# Shaping a minibinder against a SnoaL-like protein

An arginine sits where a loop runs into a helix on the surface of this SnoaL-like domain-containing protein. Around it lie small alanines, a proline and several more charged side chains. Our 92-residue minibinder faces this patch with its third and fourth helices.

Target sequence: MTHLVERLAAAMNAHDLDGAAALFAPGYESRQPAHPARDFSGRAQMRANWEAMFAGVPDFRAELLGSVVDGDTVWSEWHWTGRRTDGEPFEVRGVALFQVRDEQVVGARLYLEDVEREGADIDESVRRLSGQAPARSHATEGGQAGPAATG

Starting binder: GYEEIAELAEELIEELKKFGLYEEAVSILEEIRELAEKGEYSDELLYKAITKIYSKIRNELPPEQRAEARKKLGELLNRLDEAFDKVKKANA

Here is the predicted structure of the unmutated complex.
């Protein structure tokens, strides 16, 4: 089962849509529990999402930082990097839990975040998460959205 | 098998017309249907159809129509993708 996520990483780095899609069942179910509006069904939509990502981030790279098997689920940690065609950096980190059946991915739960190198520090983050007022020295900045997952 | 592929291609064409998404996607689906009627398939055409249809949903439909289009067209595309898998396994 860990060889599936290694093959997925290789296909993602080759921008090989056919190779990536072949690892997934046609009825693949994608879930993002922190962003449920992004849930979708079907390998066809997964393929289309990946095509859009490779077009928008032509130097997209995926590093598989590690993985472990727990029953029929592969837990994997990722670092994705690149530069968007509009010139902005693209950097995502997170965890993907892949449900495997018959050597194909049938579902996933995705927990992926944009890397914020210039965002709020830990004290401001705790204030925001706990509902406390911002520190009173400067103008406040809005929150950040999580990254769009393709797979 | 191939009968299912041809039927799904026709259903996709009909649904695309309801959303006003004619042109290139319909042409690709007609090729898929014609090949299926001869007992043939092309993964390349399947992937072109998928990419084109989802690109049109994402880029050409207003937001209020996109969720319904993804549901209706997406279900048919998932069934088409599965039907291709079955034919490929039978030919392997």
């Amino acid at each position: 089962m860990t060889h599936l996520v290694e093959r997925l990483a290789a296909a993602m780095n080759a921008h090989d849509l056919d190779g990536a899609a072949a690892l997934f069942a046609p009825g693949y179910e994608s879930r993002q529990p922190a962003h449920p509006a992004r849930d979708f069904s079907g390998r066809a939509q997964m393929r289309a999402n990946w095509e859009a990502m490779f077009a928008g981030v032509p130097d997209f790279r995926a590093e598989l930082l590690g993985s472990v098997v727990d029953g029929d689920t592969v837990w994997s940690e990722w670092h994705w990097t690149g530069r968007r065609t509009d010139g902005e950096p693209f950097e995502v980190r997170g965890v993907a839990l892949f449900q495997v059946r018959d050597e194909q991915v049938v579902g996933a739960r995705l927990y992926l975040e944009d890397v914020e190198r210039e965002g709020a520090d830990i004290d401001e983050s705790v204030r925001r998460l706990s509902g406390q007022a911002p520190a009173r020295s400067h103008a406040t900045e809005g929150g950040q959205a999580g990254p769009a997952a393709t797979g | 098998g191939y009968e299912e592929i041809a039927e799904l291609a026709e259903e996709l064409i009909e649904e695309l017309k309801k959303f006003g998404l004619y042109e290139e996607a319909v042409s690709i689906l007609e090729e898929i249907r014609e090949l299926a009627e001869k007992g043939e398939y092309s993964d390349e055409l399947l992937y072109k159809a998928i990419t084109k249809i989802y690109s049109k949903i994402r880029n050409e439909l207003p937001p209020e129509q996109r969720a319904e289009a993804r549901k209706k067209l997406g279900e048919l595309l998932n069934r088409l993708d599965e039907a291709f898998d079955k034919v490929k396994k039978a030919n392997a």

Every structure here is modelled, and every effect on binding is a computer's judgement of the interface, never a measurement. Each design makes a few replacements in the template, meaning the best binder so far.

At the start, the binder's helix 3 lays Tyr47 against target Asp18 and Arg47, Ile50 against Ala44, Thr51 against Glu51, and Tyr54 across Ala44, Gln45 and Ala48. On helix 4, Asn78 hydrogen-bonds to the backbone of target Ser41, and Glu82 rests on Pro26. Binder Asp81 and Asp85 form salt bridges with that arginine, target Arg43.

## The target's helical face and nearby loops

The first design carries Y54N/E82V and is predicted to bind far more loosely than the template. Binder Asn54 reaches only target Ala48, and Val82 just grazes Pro26. Binder Asn78 settles against target Gly42, but Asp85 loses its salt bridge to Arg43. Small alanines leave room for a broad ring, which asparagine probably cannot fill, though either replacement could be responsible.

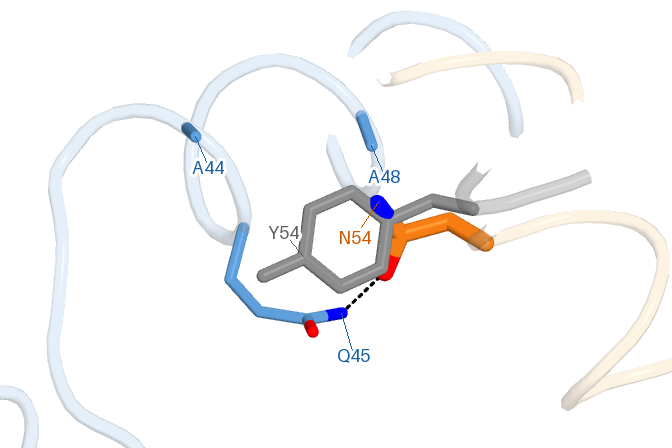
Y54N beside target Ala44, Gln45 and Ala48, with the old side chain gray, the new one orange and target residues blue. Dashes in these pictures mark polar contacts in a single prediction; the text counts only contacts that most of the models share.

For Y47P/N78D, predicted affinity goes down. Binder Pro47 keeps contact with target Arg47 but not Asp18, and proline can strain a helix. Binder Asp78 lies against target Gly42 without the Ser41 hydrogen bond, perhaps because aspartate lacks asparagine's donor group.

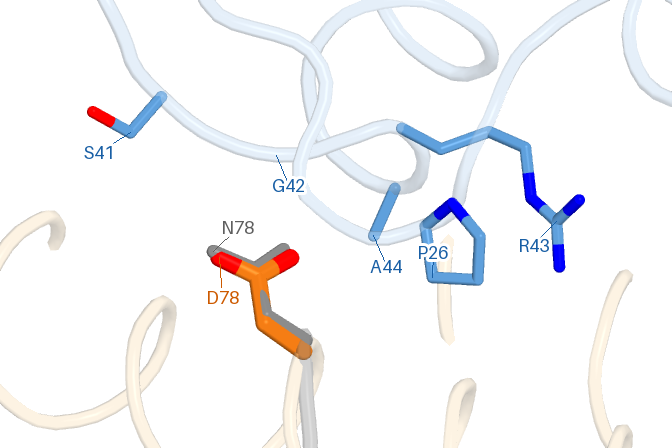
N78D near target Pro26, Ser41, Gly42, Arg43 and Ala44.

T51S/D81Q is expected to weaken the complex greatly. The binder no longer settles into a reliable position, so its new contacts cannot be read. Chemically, serine drops a methyl group that could pack on target Glu51, and glutamine removes a charge that paired with Arg43.

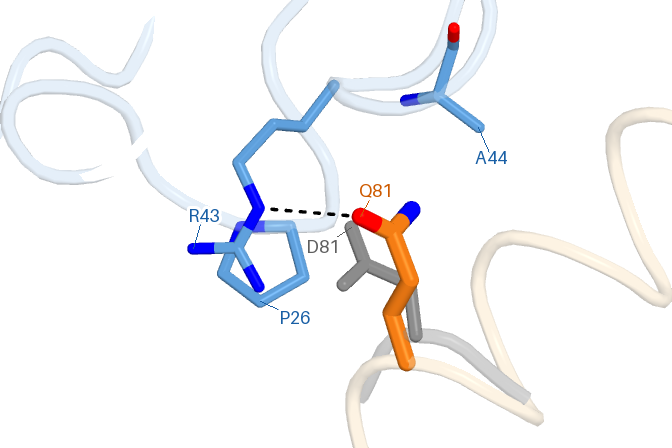
D81Q with target Pro26, Arg43 and Ala44.

Next comes Y47Q/Y54V, modelled as a looser binder than the template. Binder Gln47 hydrogen-bonds to target Arg47 and Glu51, and binder Arg58 finds target Asn49. Val54, however, touches only Ala48. The new polar contacts apparently do not repay the packing lost with the tyrosine rings.

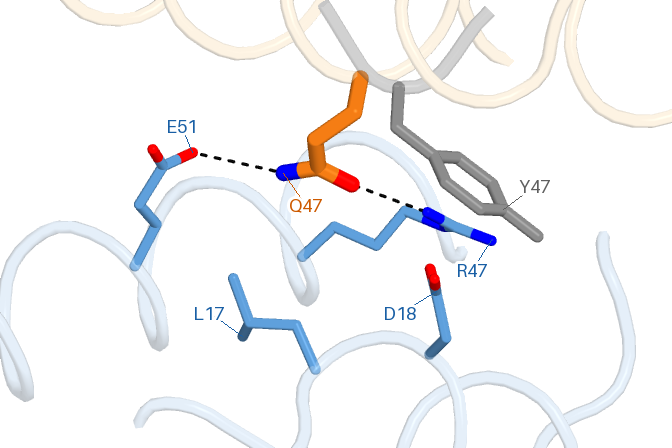
Y47Q among target Leu17, Asp18, Arg47 and Glu51.

With T51N/D81F, predicted affinity falls steeply. Binder Asn51 packs on target Glu51 and hydrogen-bonds to it, while Phe81 lies against Arg43 and Ala44 but cannot form a salt bridge. Binder Asn78 trades its bond to Ser41 for one to the Arg43 backbone and touches Gly42. The lost charge is a plausible cause, though not an isolated one.

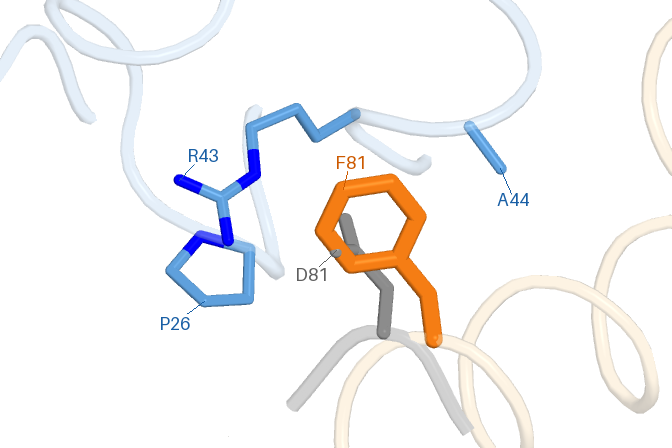
D81F against target Pro26, Arg43 and Ala44.

## Around the target's arginines and Glu51

Y47H/D85E/K88E is expected to strengthen the complex, and it becomes the template. Binder His47 gives up target Asp18 but both packs on Arg47 and hydrogen-bonds to it, as an uncharged histidine ring can. The longer Glu85 keeps the salt bridge to Arg43. Binder Glu88, like the lysine before it, has no lasting contact with the target.

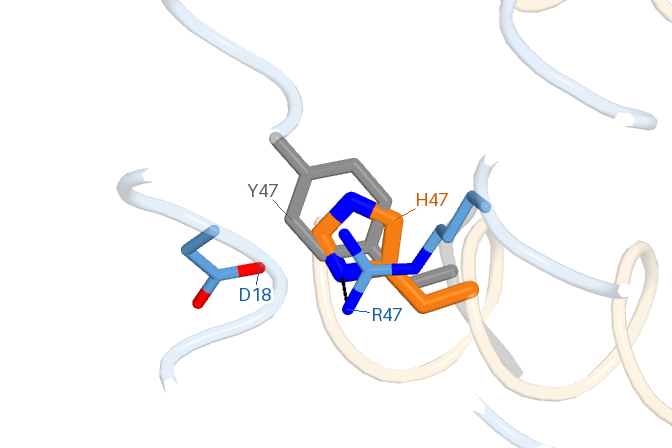
Y47H beside target Asp18 and Arg47.

Putting H47Y/E85D into this template gives a binder predicted to be looser. Binder Tyr47 packs on target Arg47 without the hydrogen bond, while Asp85 bridges to Arg43 and touches Pro26. Since Glu88 remains, the comparison suggests that His47, Glu85 or both contribute to the previous gain.

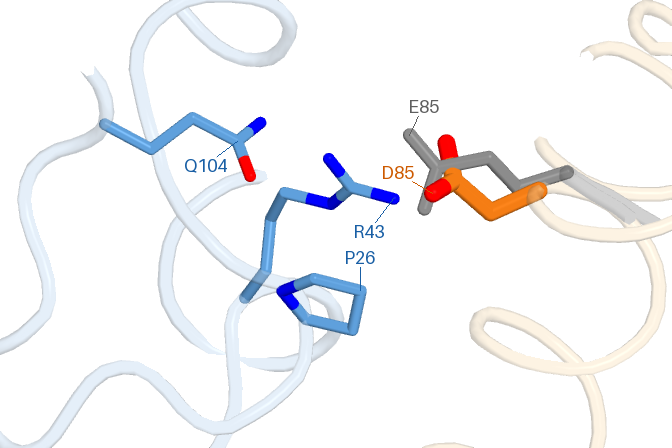
E85D near target Pro26, Arg43 and Gln104.

For I50M/T51K, computed affinity drops sharply. Binder Met50 still packs on target Ala44, and Asp81 picks up Pro26. Binder Lys51 keeps its packing on Glu51 and replaces the hydrogen bond that Thr51 makes in this template with a salt bridge. These contacts do not explain the loss, although long, flexible side chains may fit less well here than compact, branched ones.

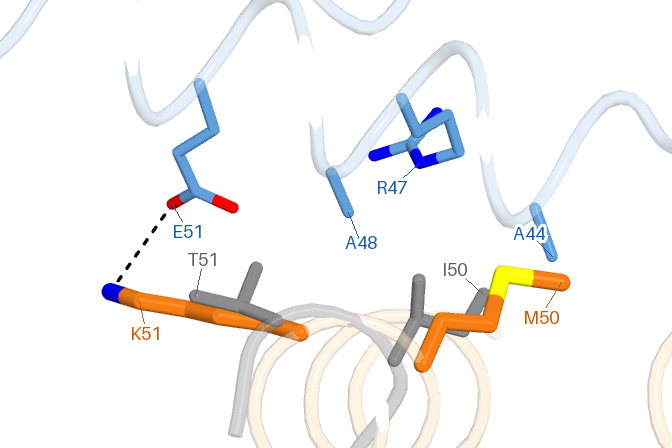
I50M and T51K facing target Ala44, Arg47, Ala48 and Glu51.

D43S/T51I is expected to make the complex stronger, and both replacements carry forward. Binder position 43 has no steady contact before or after. Binder Ile51 gives up the hydrogen bond to target Glu51 but still packs against it. A glutamate has a nonpolar stem that may suit isoleucine, though a contribution from Ser43 cannot be excluded.

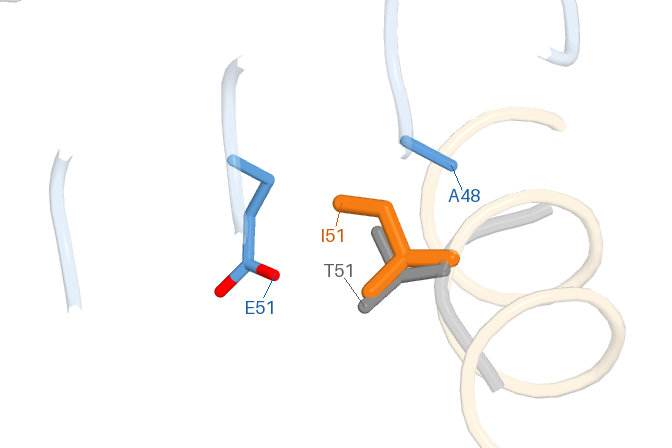
T51I beside target Ala48 and Glu51.

The design with E23G/H47Y/A67K is modelled as binding less tightly than the template. Binder Tyr47 packs on target Asp18 and Arg47, and this time keeps the hydrogen bond, so lost contacts are no explanation. Binder positions 23 and 67 stay clear of the target, but glycine could destabilize helix 2.

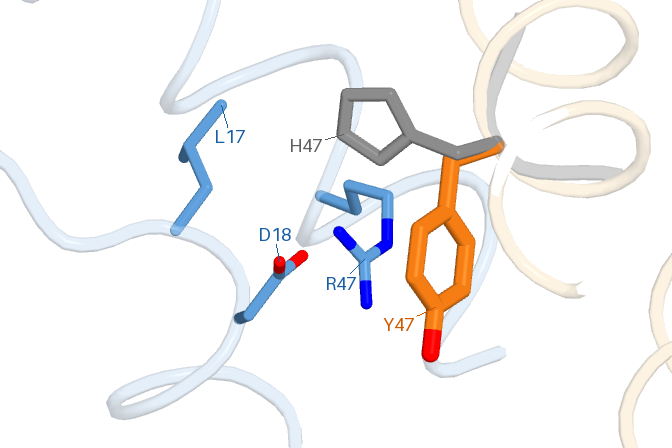
H47Y with target Leu17, Asp18 and Arg47.

With N78R/D81S, predicted affinity is far lower, and the model finds no dependable placement for the binder. The replacements remove both the asparagine that bonded to target Ser41 and an acid that paired with Arg43. They also put a positive charge near that arginine, which may repel it.

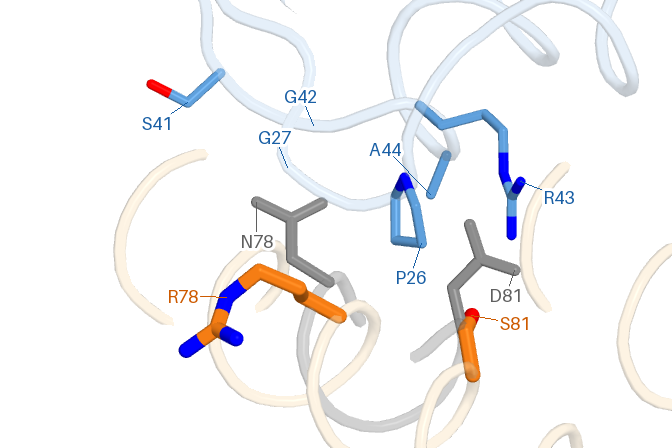
N78R and D81S near target Pro26, Gly27, Ser41, Gly42, Arg43 and Ala44.

## The Asp18 and Pro26 flanks and the surface between

I32V/H47E is expected to weaken the complex. Binder Val32, in helix 2, stays away from the target. Glutamate might seem a natural partner for target Arg47, but binder Glu47 loses the histidine's contacts and sits near the like-charged Asp18, probably at a cost. Binder Asn78 adds contact with target Gly42 and a hydrogen bond to the Ala44 backbone.

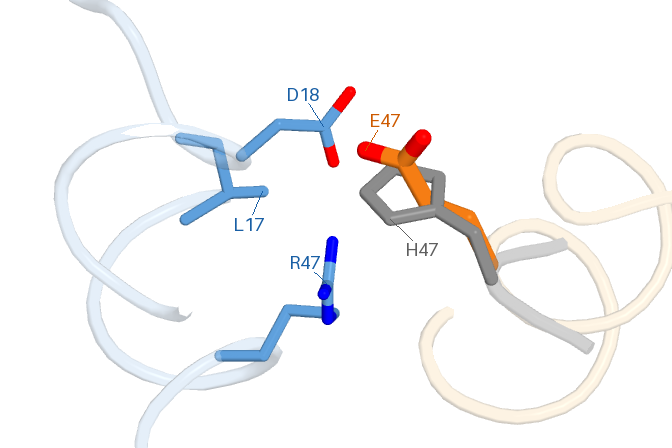
H47E among target Leu17, Asp18 and Arg47.

Next is E11Q/E82P, predicted to bind more tightly, and it takes over as the template. Binder Gln11, in helix 1, has no regular target contact. Binder Pro82 packs on target Pro26 as the glutamate did, while Glu85 loses a contact it had with that proline. The contacts give no clear reason for the gain, but a nonpolar ring may suit Pro26, and both replacements remove negative charge.

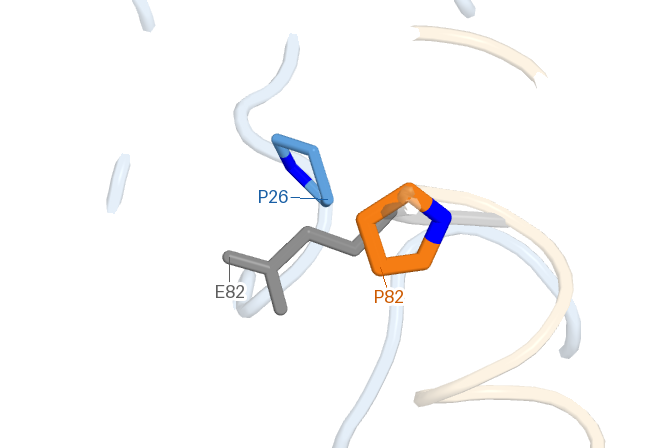
E82P beside target Pro26.

For H47S/I50T, computed affinity goes down a long way. Binder Ser47 hardly reaches target Arg47, losing the histidine's hydrogen bond and most of its packing. Binder Thr50 still meets Ala44, but with a smaller, more polar side chain. Both probably leave helix 3 less snug against the target.

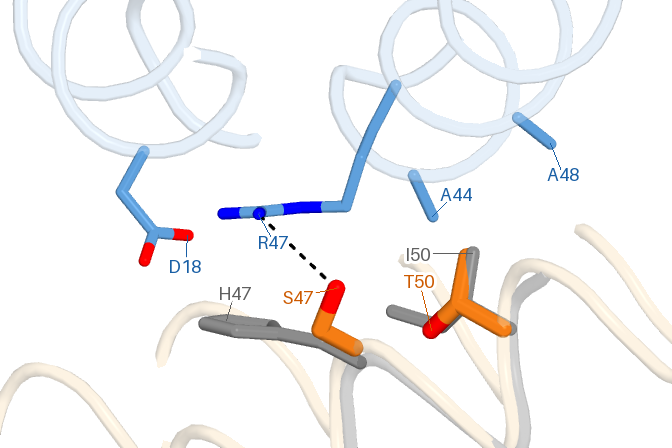
I50T and H47S facing target Asp18, Ala44, Arg47 and Ala48.

Y54Q/N78Q/D81W is expected to weaken the complex severely, and no trustworthy binding arrangement emerges. The binder loses its ring over target Ala44, Gln45 and Ala48, lengthens the side chain that bonded to Ser41, and swaps an acid for a bulky ring beside Arg43. Any of these could matter.

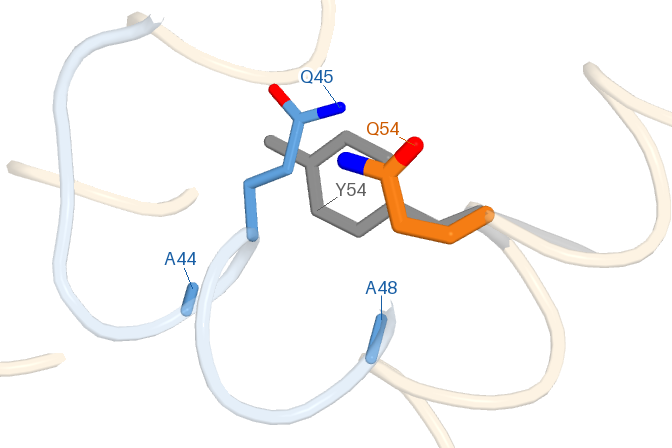
Y54Q, laid onto the template's pose, with target Ala44, Gln45 and Ala48.

## What this target wants

The best design overall carries E11Q/D43S/Y47H/T51I/E82P/D85E/K88E. It is predicted to bind far better than the starting binder, with a confidently modelled interface.

Final binder: GYEEIAELAEQLIEELKKFGLYEEAVSILEEIRELAEKGEYSSELLHKAIIKIYSKIRNELPPEQRAEARKKLGELLNRLDPAFEKVEKANA

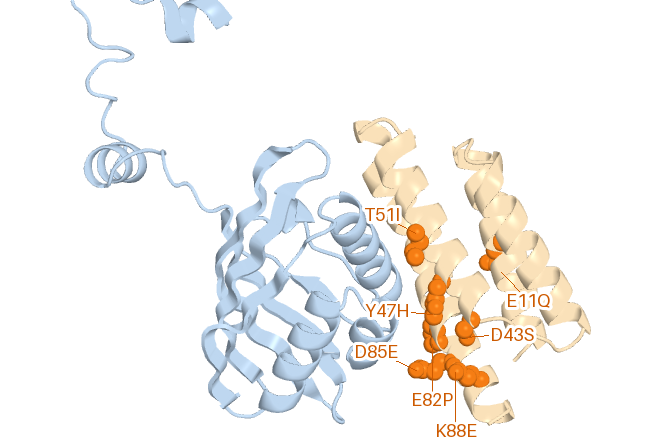
The final complex, with the target pale blue, the binder pale orange and side chains that differ from the start as orange spheres.

On binder helix 4, the predictions favor Asp81 and Glu85 as acidic partners for target Arg43, Asn78 for the Ser41 backbone, and Pro82 against Pro26. On helix 3, they favor His47 to pack and hydrogen-bond with target Arg47, and branched, nonpolar Ile50 and Ile51 against Ala44 and Glu51. They also keep the broad ring of Tyr54 over target Ala44, Gln45 and Ala48.

Replacements always came in groups, so these single-position preferences are inferences. The predictions argue most consistently against removing binder Asp81, shrinking Tyr54 or replacing Asn78. They also discourage an acid or a very small side chain at binder position 47, and long, flexible ones at 50 and 51, even when a new salt bridge comes with them.